Fitting a nanobody to an RCK C-terminal domain-containing protein

The site on this RCK C-terminal domain-containing protein poses a problem of mixed chemistry. Much of it is loop, where oily side chains lie among charged ones and backbone polar groups. A binder has to cover the oily parts while compensating any polar group it separates from water. All structures and binding effects here are model predictions, not laboratory findings.

Target sequence: MKLFQRKILVQAFQLPLWGQSADEIPPQWLVRRLQSGDLEVNRLGGLTMATPFGVQSCAAGDIVLLTDDDTIQFAKPEDLAKFEVVTGDQLLKAA

Starting nanobody: EVQLVESGGGLVRAGGSLRLSCAASLRTSDLTILFMGWFRQDPGKEREFVAAISADDDSTSYPDSVKGRFTISKDNARNAVYLQMNNLKPEDTAVYYCAVKVFDRVRLAFKTYWGQGTQVTVSS

Backbone model:
Amino acid sequence: MKLFQRKILVQAFQLPLWGQSADEIPPQWLVRRLQSGDLEVNRLGGLTMATPFGVQSCAAGDIVLLTDDDTIQFAKPEDLAKFEVVTGDQLLKAA
Amino acid sequence: EVQLVESGGGLVRAGGSLRLSCAASLRTSDLTILFMGWFRQDPGKEREFVAAISADDDSTSYPDSVKGRFTISKDNARNAVYLQMNNLKPEDTAVYYCAVKVFDRVRLAFKTYWGQGTQVTVSS
């Protein structure tokens, strides 16, 4: 049996928690989906999203991910440690 | 478009108690209040988080420095938040700021609004 591994690049935005004092402007890929209504901010500071399999939601402080196929996923903040942070220089070299 | 009014600060001896109050006035329906809470600041230092409560449920958060001594509560009908501070210590001396974190539905951004602050002084 042969095993194969594929790395994908994701963009991430953490929904604000209390304790962060600065204003936070979402990235444009998130703004577009908030404008269209594909994502909605709920009253607990999380997001809701309709999918073909039902409504998905996340909480304040959770991570919103944009994958390389233009798909939105939600992750817990503790799962972010499983990712490598990529710099602009690394982006130019990576494929 | 949010106005915050704090009250309840003052001078108290160590071991004493104070109750801070903050009322929020919203002038538009375009803002969703997500969290309300309190920060404090010594002169020349950055603001320190003290307590927060979710606007929609009773979830609260405190740093270890005040946990067990301070209690935050809310009155959603008045958009008000309260901070009960017990067993006060001289190191709790600071200007206390009410804060509200919102989502602005027009600008599609998360914003924090601040009160003017109320002085709390704890003498030994």
């Amino acid at each position: 049996m042969k095993l194969f591994q594929r790395k994908i690049l994701v963009q991430a935005f953490q929904l604000p928690l209390w304790g962060q004092s600065a204003d936070e402007i979402p990235p444009q890929w998130l703004v577009r989906r908030l404008q269209s209504g594909d994502l909605e901010v709920n009253r607990l500071g999380g997001l809701t999203m309709a999918t073909p399999f039902g409504v998905q939601s996340c909480a304040a402080g959770d991570i919103v991910l944009l994958t390389d196929d233009d798909t939105i996923q939600f992750a817990k903040p503790e799962d972010l440690a499983k990712f490598e942070v990529v710099t602009g220089d690394q982006l130019l070299k990576a494929a | 478009e949010v106005q915050l009014v704090e009250s309840g600060g003052g001078l108290v001896r160590a071991g004493g108690s104070l109750r801070l109050s903050c009322a929020a006035s919203l002038r538009t329906s375009d803002l969703t209040i997500l969290f309300m809470g309190w920060f404090r600041q010594d002169p020349g230092k950055e603001r320190e988080f003290v307590a927060a409560i979710s606007a929609d449920d009773d979830s609260t958060s405190y740093p270890d420095s005040v946990k067990g001594r301070f209690t935050i509560s809310k009155d959603n009908a008045r958009n008000a938040v309260y901070l009960q501070m017990n067993n006060l210590k001289p190191e709790d001396t600071a200007v206390y700021y009410c804060a509200v974190k919102v989502f602005d539905r027009v600008r599609l951004a998360f914003k924090t609004y601040w009160g003017q602050g109320t002085q709390v002084t704890v003498s030994s």

Both chains are numbered sequentially, without an antibody numbering scheme. Target residues are labelled as such, and all others belong to the binder. Each round mutates the parent, meaning the best design so far.

1. What do K101→Q and L108→M do in CDR3? K101 lies against target P16 and W18 and hydrogen-bonds to the backbone of target Q20, while L108 meets target Q35. Result: The variant is predicted to bind more weakly, so the parent stays. M108 adds target V31 and L34, but Q101 keeps only target W18. The lost contacts may outweigh the new ones, though neither mutation is tested alone here.

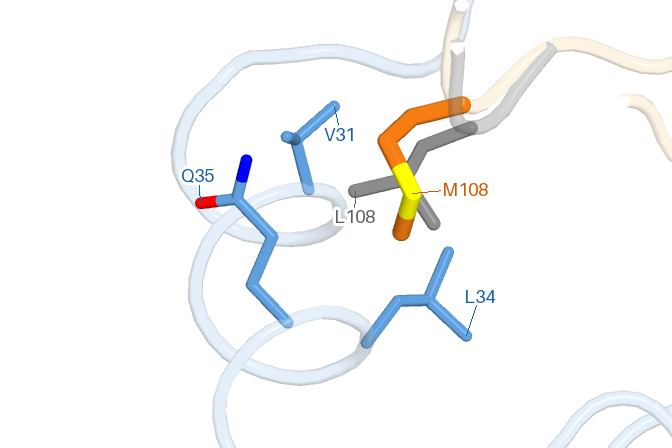
L108→M beside target V31, L34 and Q35, with the old side chain gray, the new one orange and target residues blue. In every panel, a dashed line is a polar contact in that particular model; a bond that most other predictions lack is treated as absent in the text.

2. What follows from D56→E, K101→V, L108→V and F110→L? D56 forms a salt bridge with target R43, and K101 and L108 sit as before. F110 covers target L15, P16, P26 and V41. Result: This set comes out far behind in the prediction and is dropped. No reliable binding pose emerges. Shrinking three CDR3 side chains plausibly removes too much contact surface.

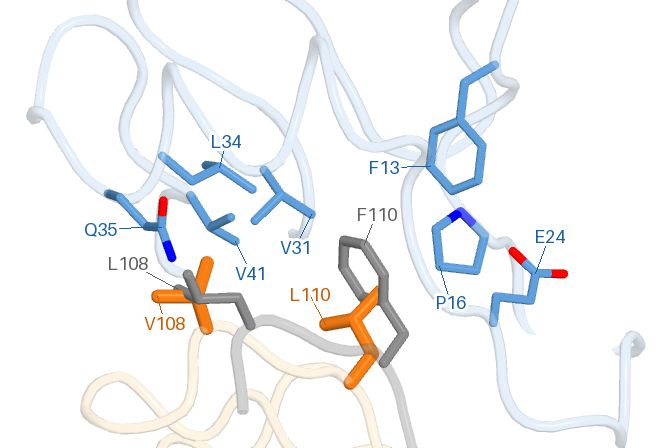
F110→L and L108→V laid onto the parent's pose, near target F13, P16, V31 and L34.

3. How does the binder respond to M36→V, G37→A, A52→W and K111→N? M36 and G37 graze target W18, A52 rests against it, and K111 contacts target D23. Result: A weaker binder is expected, and the parent stands. The model cannot place the variant with confidence, so crowding around target W18 is only a guess.

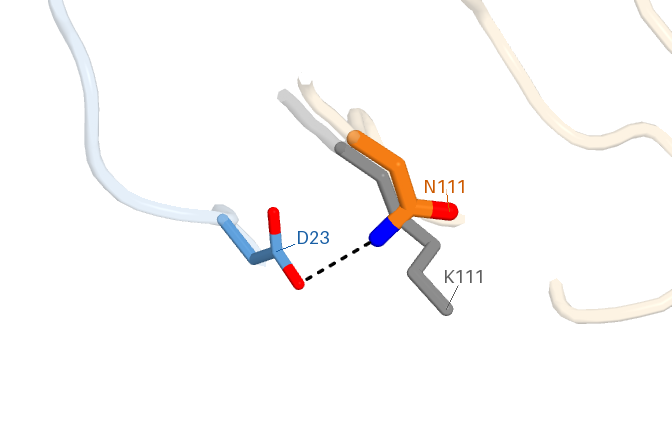
K111→N beside target D23.

4. What happens with A109→L and F110→W? A109 only brushes target E24, I25 and P26. F110 lies on target L15, P16, P26 and V41, its backbone hydrogen-bonded to that of target E24. Result: The pair is predicted to boost binding and is carried forward. L109 meets target I25, while W110 trades target V41 for target F13 and keeps the backbone bond. Larger nonpolar side chains probably fill this oily surface more completely.

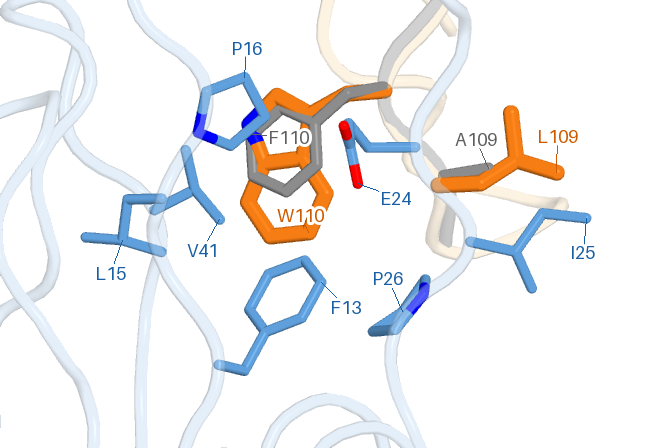
F110→W and A109→L among target F13, L15, P16, E24, I25, P26 and V41.

5. What comes of L34→H, F35→Q, S54→I and L108→I? In CDR1, L34 touches target R43 and G45, and F35 touches target W18 and A60. S54 skims target L44, and L108 contacts target L34 and Q35. Result: The variant is predicted to bind more tightly and becomes the parent. H34 hydrogen-bonds to the backbone of target N42, and Q35 to that of target P16 and W18. I54 meets target L17 and L44, I108 adds target V31, and K101 gains a salt bridge with target E24. Pairing polar groups with loop backbone and oily groups with oily neighbors likely helps, but the credit cannot be divided.

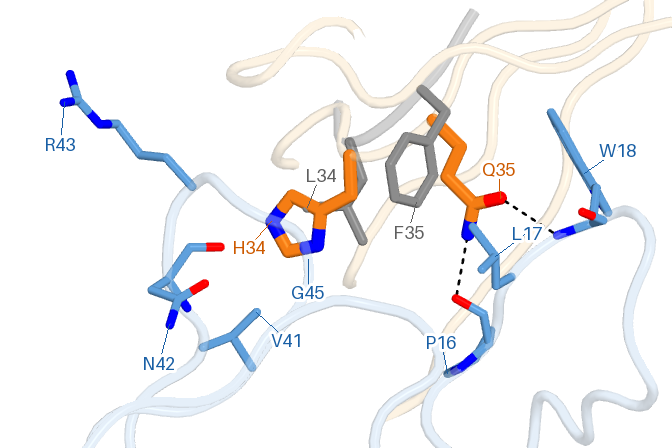
F35→Q and L34→H near target P16, L17, W18, V41, N42, R43 and G45.

6. What is the effect of D57→P in CDR2? D57 rests against target L44. Result: This mutation comes out ahead in the prediction and is kept. P57 makes no lasting target contact and D56 loses its salt bridge with target R43, although H34 gains target P16. These contacts hardly explain the improvement; proline may steady the loop by restricting its backbone.

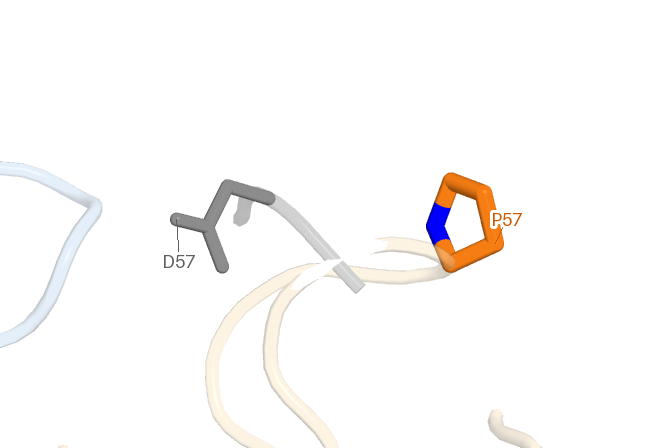
D57→P with the old binder laid onto the new pose and no target residue close enough to draw.

7. What does W110→F do on its own? W110 spans target F13, L15, P16, E24 and P26. Result: The variant is expected to be a much weaker binder, so tryptophan stays. F110 retains target P16 and E24, including the backbone bond, but loses the rest, and T112 loses its backbone bond to target E24. The larger indole ring appears necessary to span the patch, which suggests it contributed to the gain in round 4.

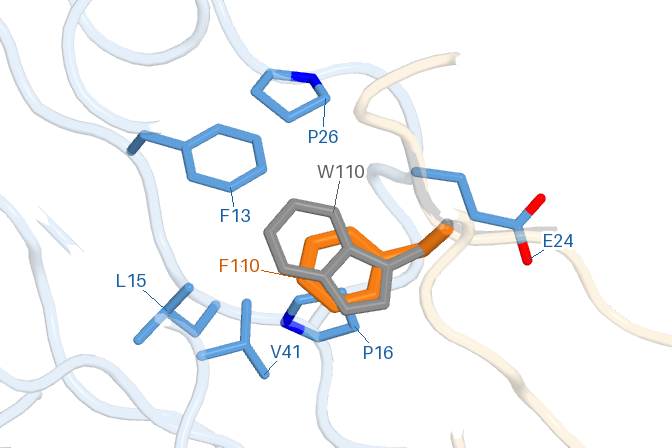
W110→F among target F13, L15, P16, E24, P26 and V41.

8. How do F103→H, L109→A, K111→I and T112→S play out? F103 lies on target L34 and V41. L109 and K111 graze target E24, and T112 hydrogen-bonds to it. Result: Together they are predicted to diminish binding and are discarded. H103 keeps only target V41, while A109 and I111 make no persistent contact. Target E24 loses its bonds to positions 101, 110 and 112, and K101 pairs with target D23 instead. CDR3 seems less well anchored, though no single mutation can be blamed.

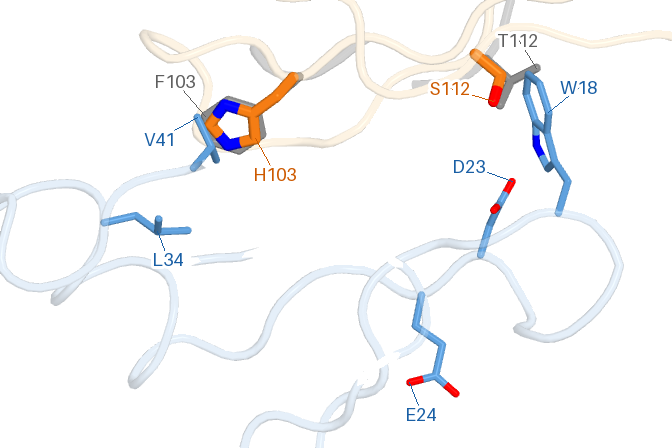
F103→H and T112→S near target W18, D23, E24, L34 and V41.

9. What does K101→Q do by itself? K101 lies along target P16 and W18 and forms a salt bridge with target E24. Result: Predicted binding is essentially unchanged, and the parent is retained. Q101 touches the same residues and hydrogen-bonds to target E24. In this parent, a neutral polar group apparently serves as well as a positive charge.

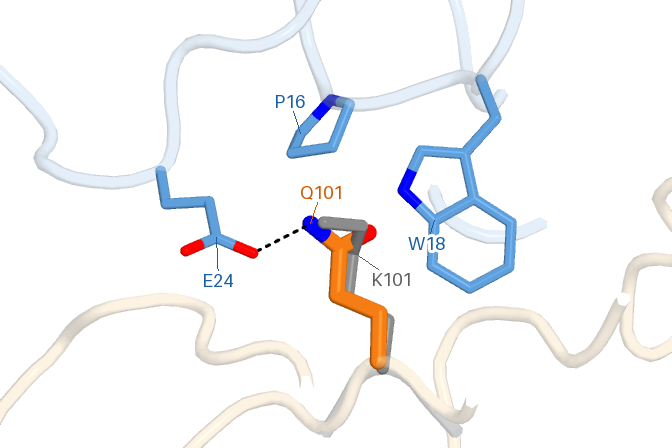
K101→Q beside target P16, W18 and E24.

10. How does I54→K affect CDR2? I54 sits against target L44. Result: The variant is predicted to bind far more weakly, so isoleucine remains. K54 contacts target A60 and hydrogen-bonds to its backbone, leaving target L44 to A55, while T112 loses its backbone bond to target E24. The new bond probably cannot repay the lost leucine-isoleucine packing, and a positive charge near target R43 may add a cost.

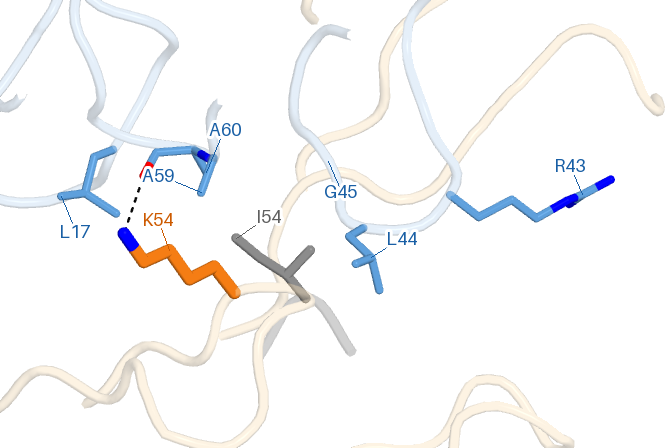
I54→K near target L17, R43, L44, G45 and A60.

11. What happens with F103→L? F103 bridges target L34 and V41. Result: This mutation is predicted to diminish binding sharply and is not kept. L103 reaches only target V41, and both K101 and W110 lose their bonds to target E24. Histidine also missed target L34 in round 8, so the phenyl ring's size and shape may matter for seating the whole loop.

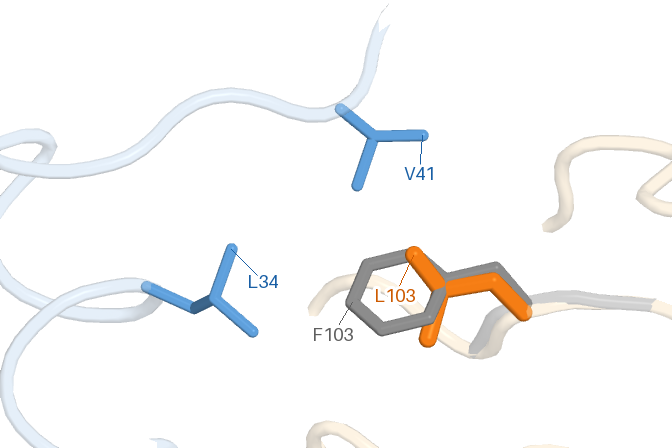
F103→L beside target L34 and V41.

12. What do V100→I and K101→Q do together? V100 has only glancing contact with target W18, and K101 pairs with target E24. Result: The variant finishes about level in the prediction, leaving the parent in place. I100 is just as marginal to the interface, and Q101 again hydrogen-bonds to target E24. Both substitutions seem to preserve the roles of the old residues.

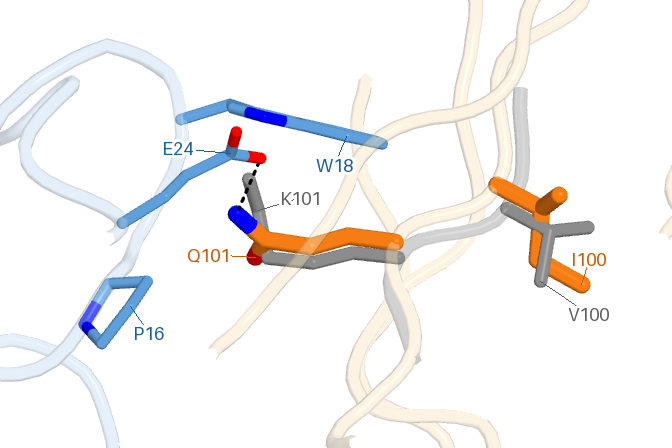
K101→Q and V100→I near target P16, W18 and E24.

13. What follows from H34→N, G37→E, I54→Y and V100→A? H34 touches target P16 and hydrogen-bonds to the backbone of target G45. I54 meets target L44, while G37 and V100 skim target W18. Result: A far weaker binder is expected, and the set is dropped. With no trustworthy pose, the cause is uncertain. One possibility is that a charged glutamate fits poorly in the space left by glycine.

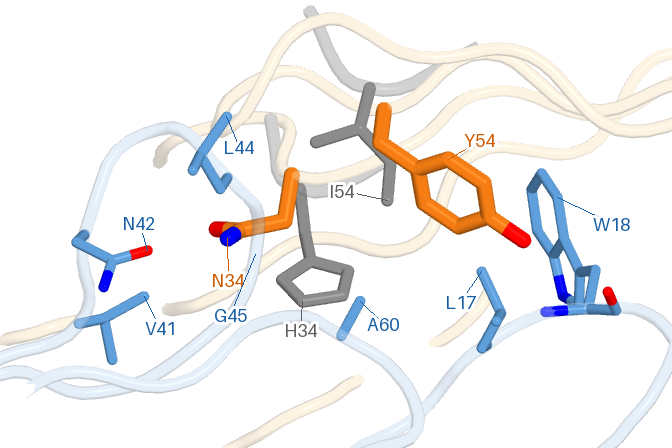
I54→Y and H34→N laid onto the parent's pose, near target L17, W18, L44 and G45.

14. How does CDR3 respond to I108→S and W110→I? I108 lies against target V31, L34 and Q35, and W110 covers the patch around target L15 and P26. Result: The pair comes out far behind in the prediction, and the parent stands. S108 loses target V31, I110 has no stable contact, and K101 and T112 let go of target E24. Both mutations remove nonpolar surface, and round 7 suggests that losing tryptophan could account for much of the drop.

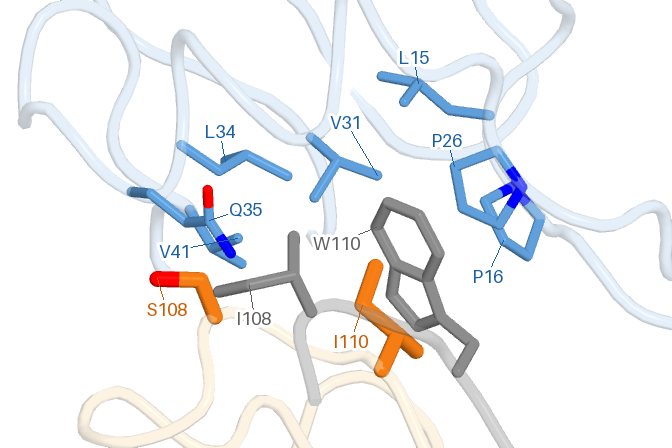
W110→I and I108→S near target L15, P16, P26, V31, L34 and Q35.

15. What comes of Q35→R, P57→G, K101→Q and I108→M? Q35 hydrogen-bonds to the backbone of target P16 and W18, and P57 has no regular target contact. K101 pairs with target E24, and I108 touches target V31, L34 and Q35. Result: The variant is predicted to bind much more weakly and is set aside. The pose moves, R35 lacks the backbone bonds, and Q101 bonds to the backbone of target L17. M108 keeps the same neighbors, and G57 makes no lasting contact. Since K101→Q alone changes little, the other mutations are likelier causes.

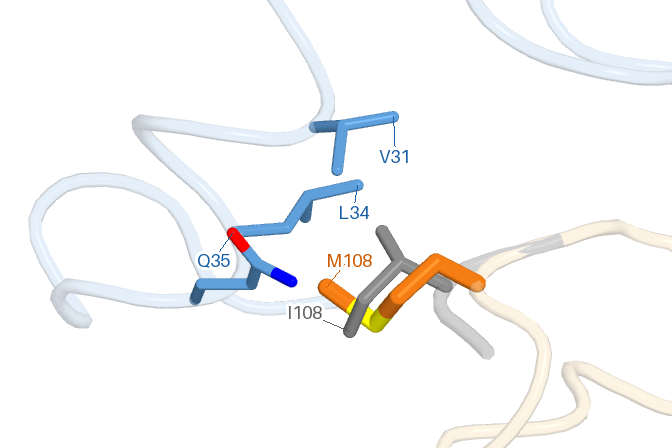
I108→M beside target V31, L34 and Q35.

16. What is the effect of L109→I? L109 lightly brushes target E24 and P26. Result: The mutation is predicted to diminish binding, so leucine stays. I109 has no steady contact, and K101 and W110 lose their bonds to target E24, as they did in the variant carrying A109. Leucine may help position the loop despite touching little itself.

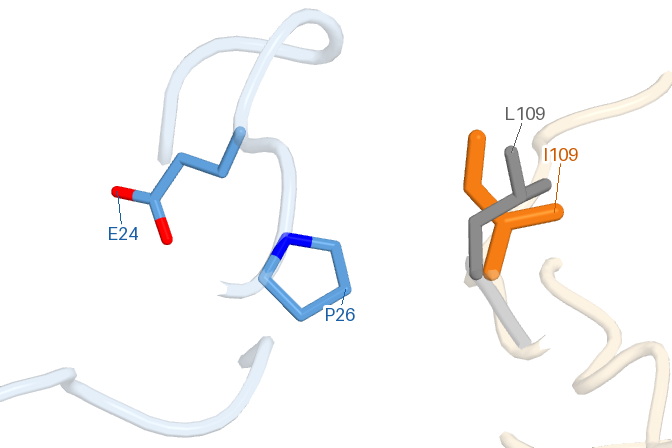
L109→I near target E24 and P26.

17. What happens with G37→L, V100→D, F103→Y and I108→L? G37 and V100 graze target W18, F103 contacts target L34 and V41, and I108 meets target V31, L34 and Q35. Result: This variant falls far behind in the prediction and is discarded. It has no dependable pose, like the other variants that replace G37. That hints at limited room there, although G37 is never mutated alone.

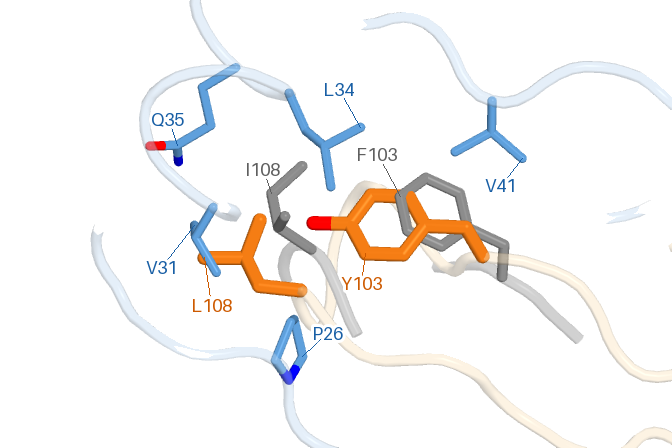
I108→L and F103→Y near target P26, V31, L34, Q35 and V41.

18. How do H34→A, I54→T, I108→M and T112→N play out? H34 hydrogen-bonds to the backbone of target G45, and T112 to target E24. I54 touches target L44, and I108 touches target V31, L34 and Q35. Result: The variant is expected to be a much weaker binder, and the parent is retained. A34 and T54 hardly reach the target, N112 leaves target E24 for target W18, and M108 keeps the same contacts. Weakening contacts in all three CDRs probably adds up.

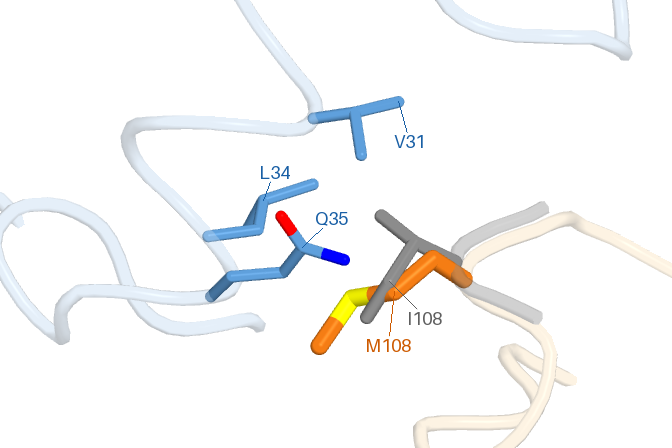
I108→M against target V31, L34 and Q35.

The best design is the parent established in round 6. It carries L34→H, F35→Q, S54→I, D57→P, L108→I, A109→L and F110→W, has a confidently modelled interface, and is predicted to bind far more tightly than the starting nanobody.

Final nanobody: EVQLVESGGGLVRAGGSLRLSCAASLRTSDLTIHQMGWFRQDPGKEREFVAAIIADPDSTSYPDSVKGRFTISKDNARNAVYLQMNNLKPEDTAVYYCAVKVFDRVRILWKTYWGQGTQVTVSS

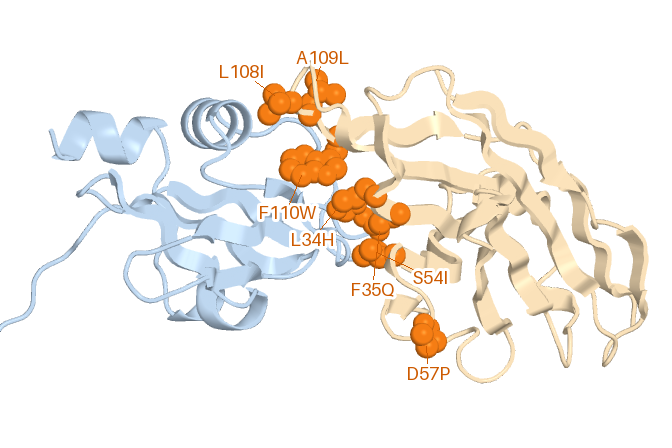
The whole final complex, with the target pale blue, the binder pale orange and side chains that differ from the start as orange spheres.

What does this target want from a binder? The predictions favor large, well-fitted nonpolar side chains: W110 across target F13, L15, P16 and P26, F103 between target L34 and V41, and I54 against target L44. L109 and P57 are also favored, perhaps for shaping their loops. Target W18 is enclosed by F39, F49, A52, A99 and K101.

The favored design also places I108 on the target's V31, L34 and Q35, and polar H34 and Q35 against its loop backbone, though these were only tested in groups. Target E24 is held by the backbone of W110, by T112 and by position 101, where lysine and glutamine perform about equally. The predictions argue against shrinking 103 or 110, putting lysine at 54, or swapping L109 for isoleucine, and more tentatively against enlarging G37. A new hydrogen bond appears to be a poor trade for lost nonpolar packing at 54, and mutations that loosen CDR3 from target E24 repeatedly accompany weaker predicted binding.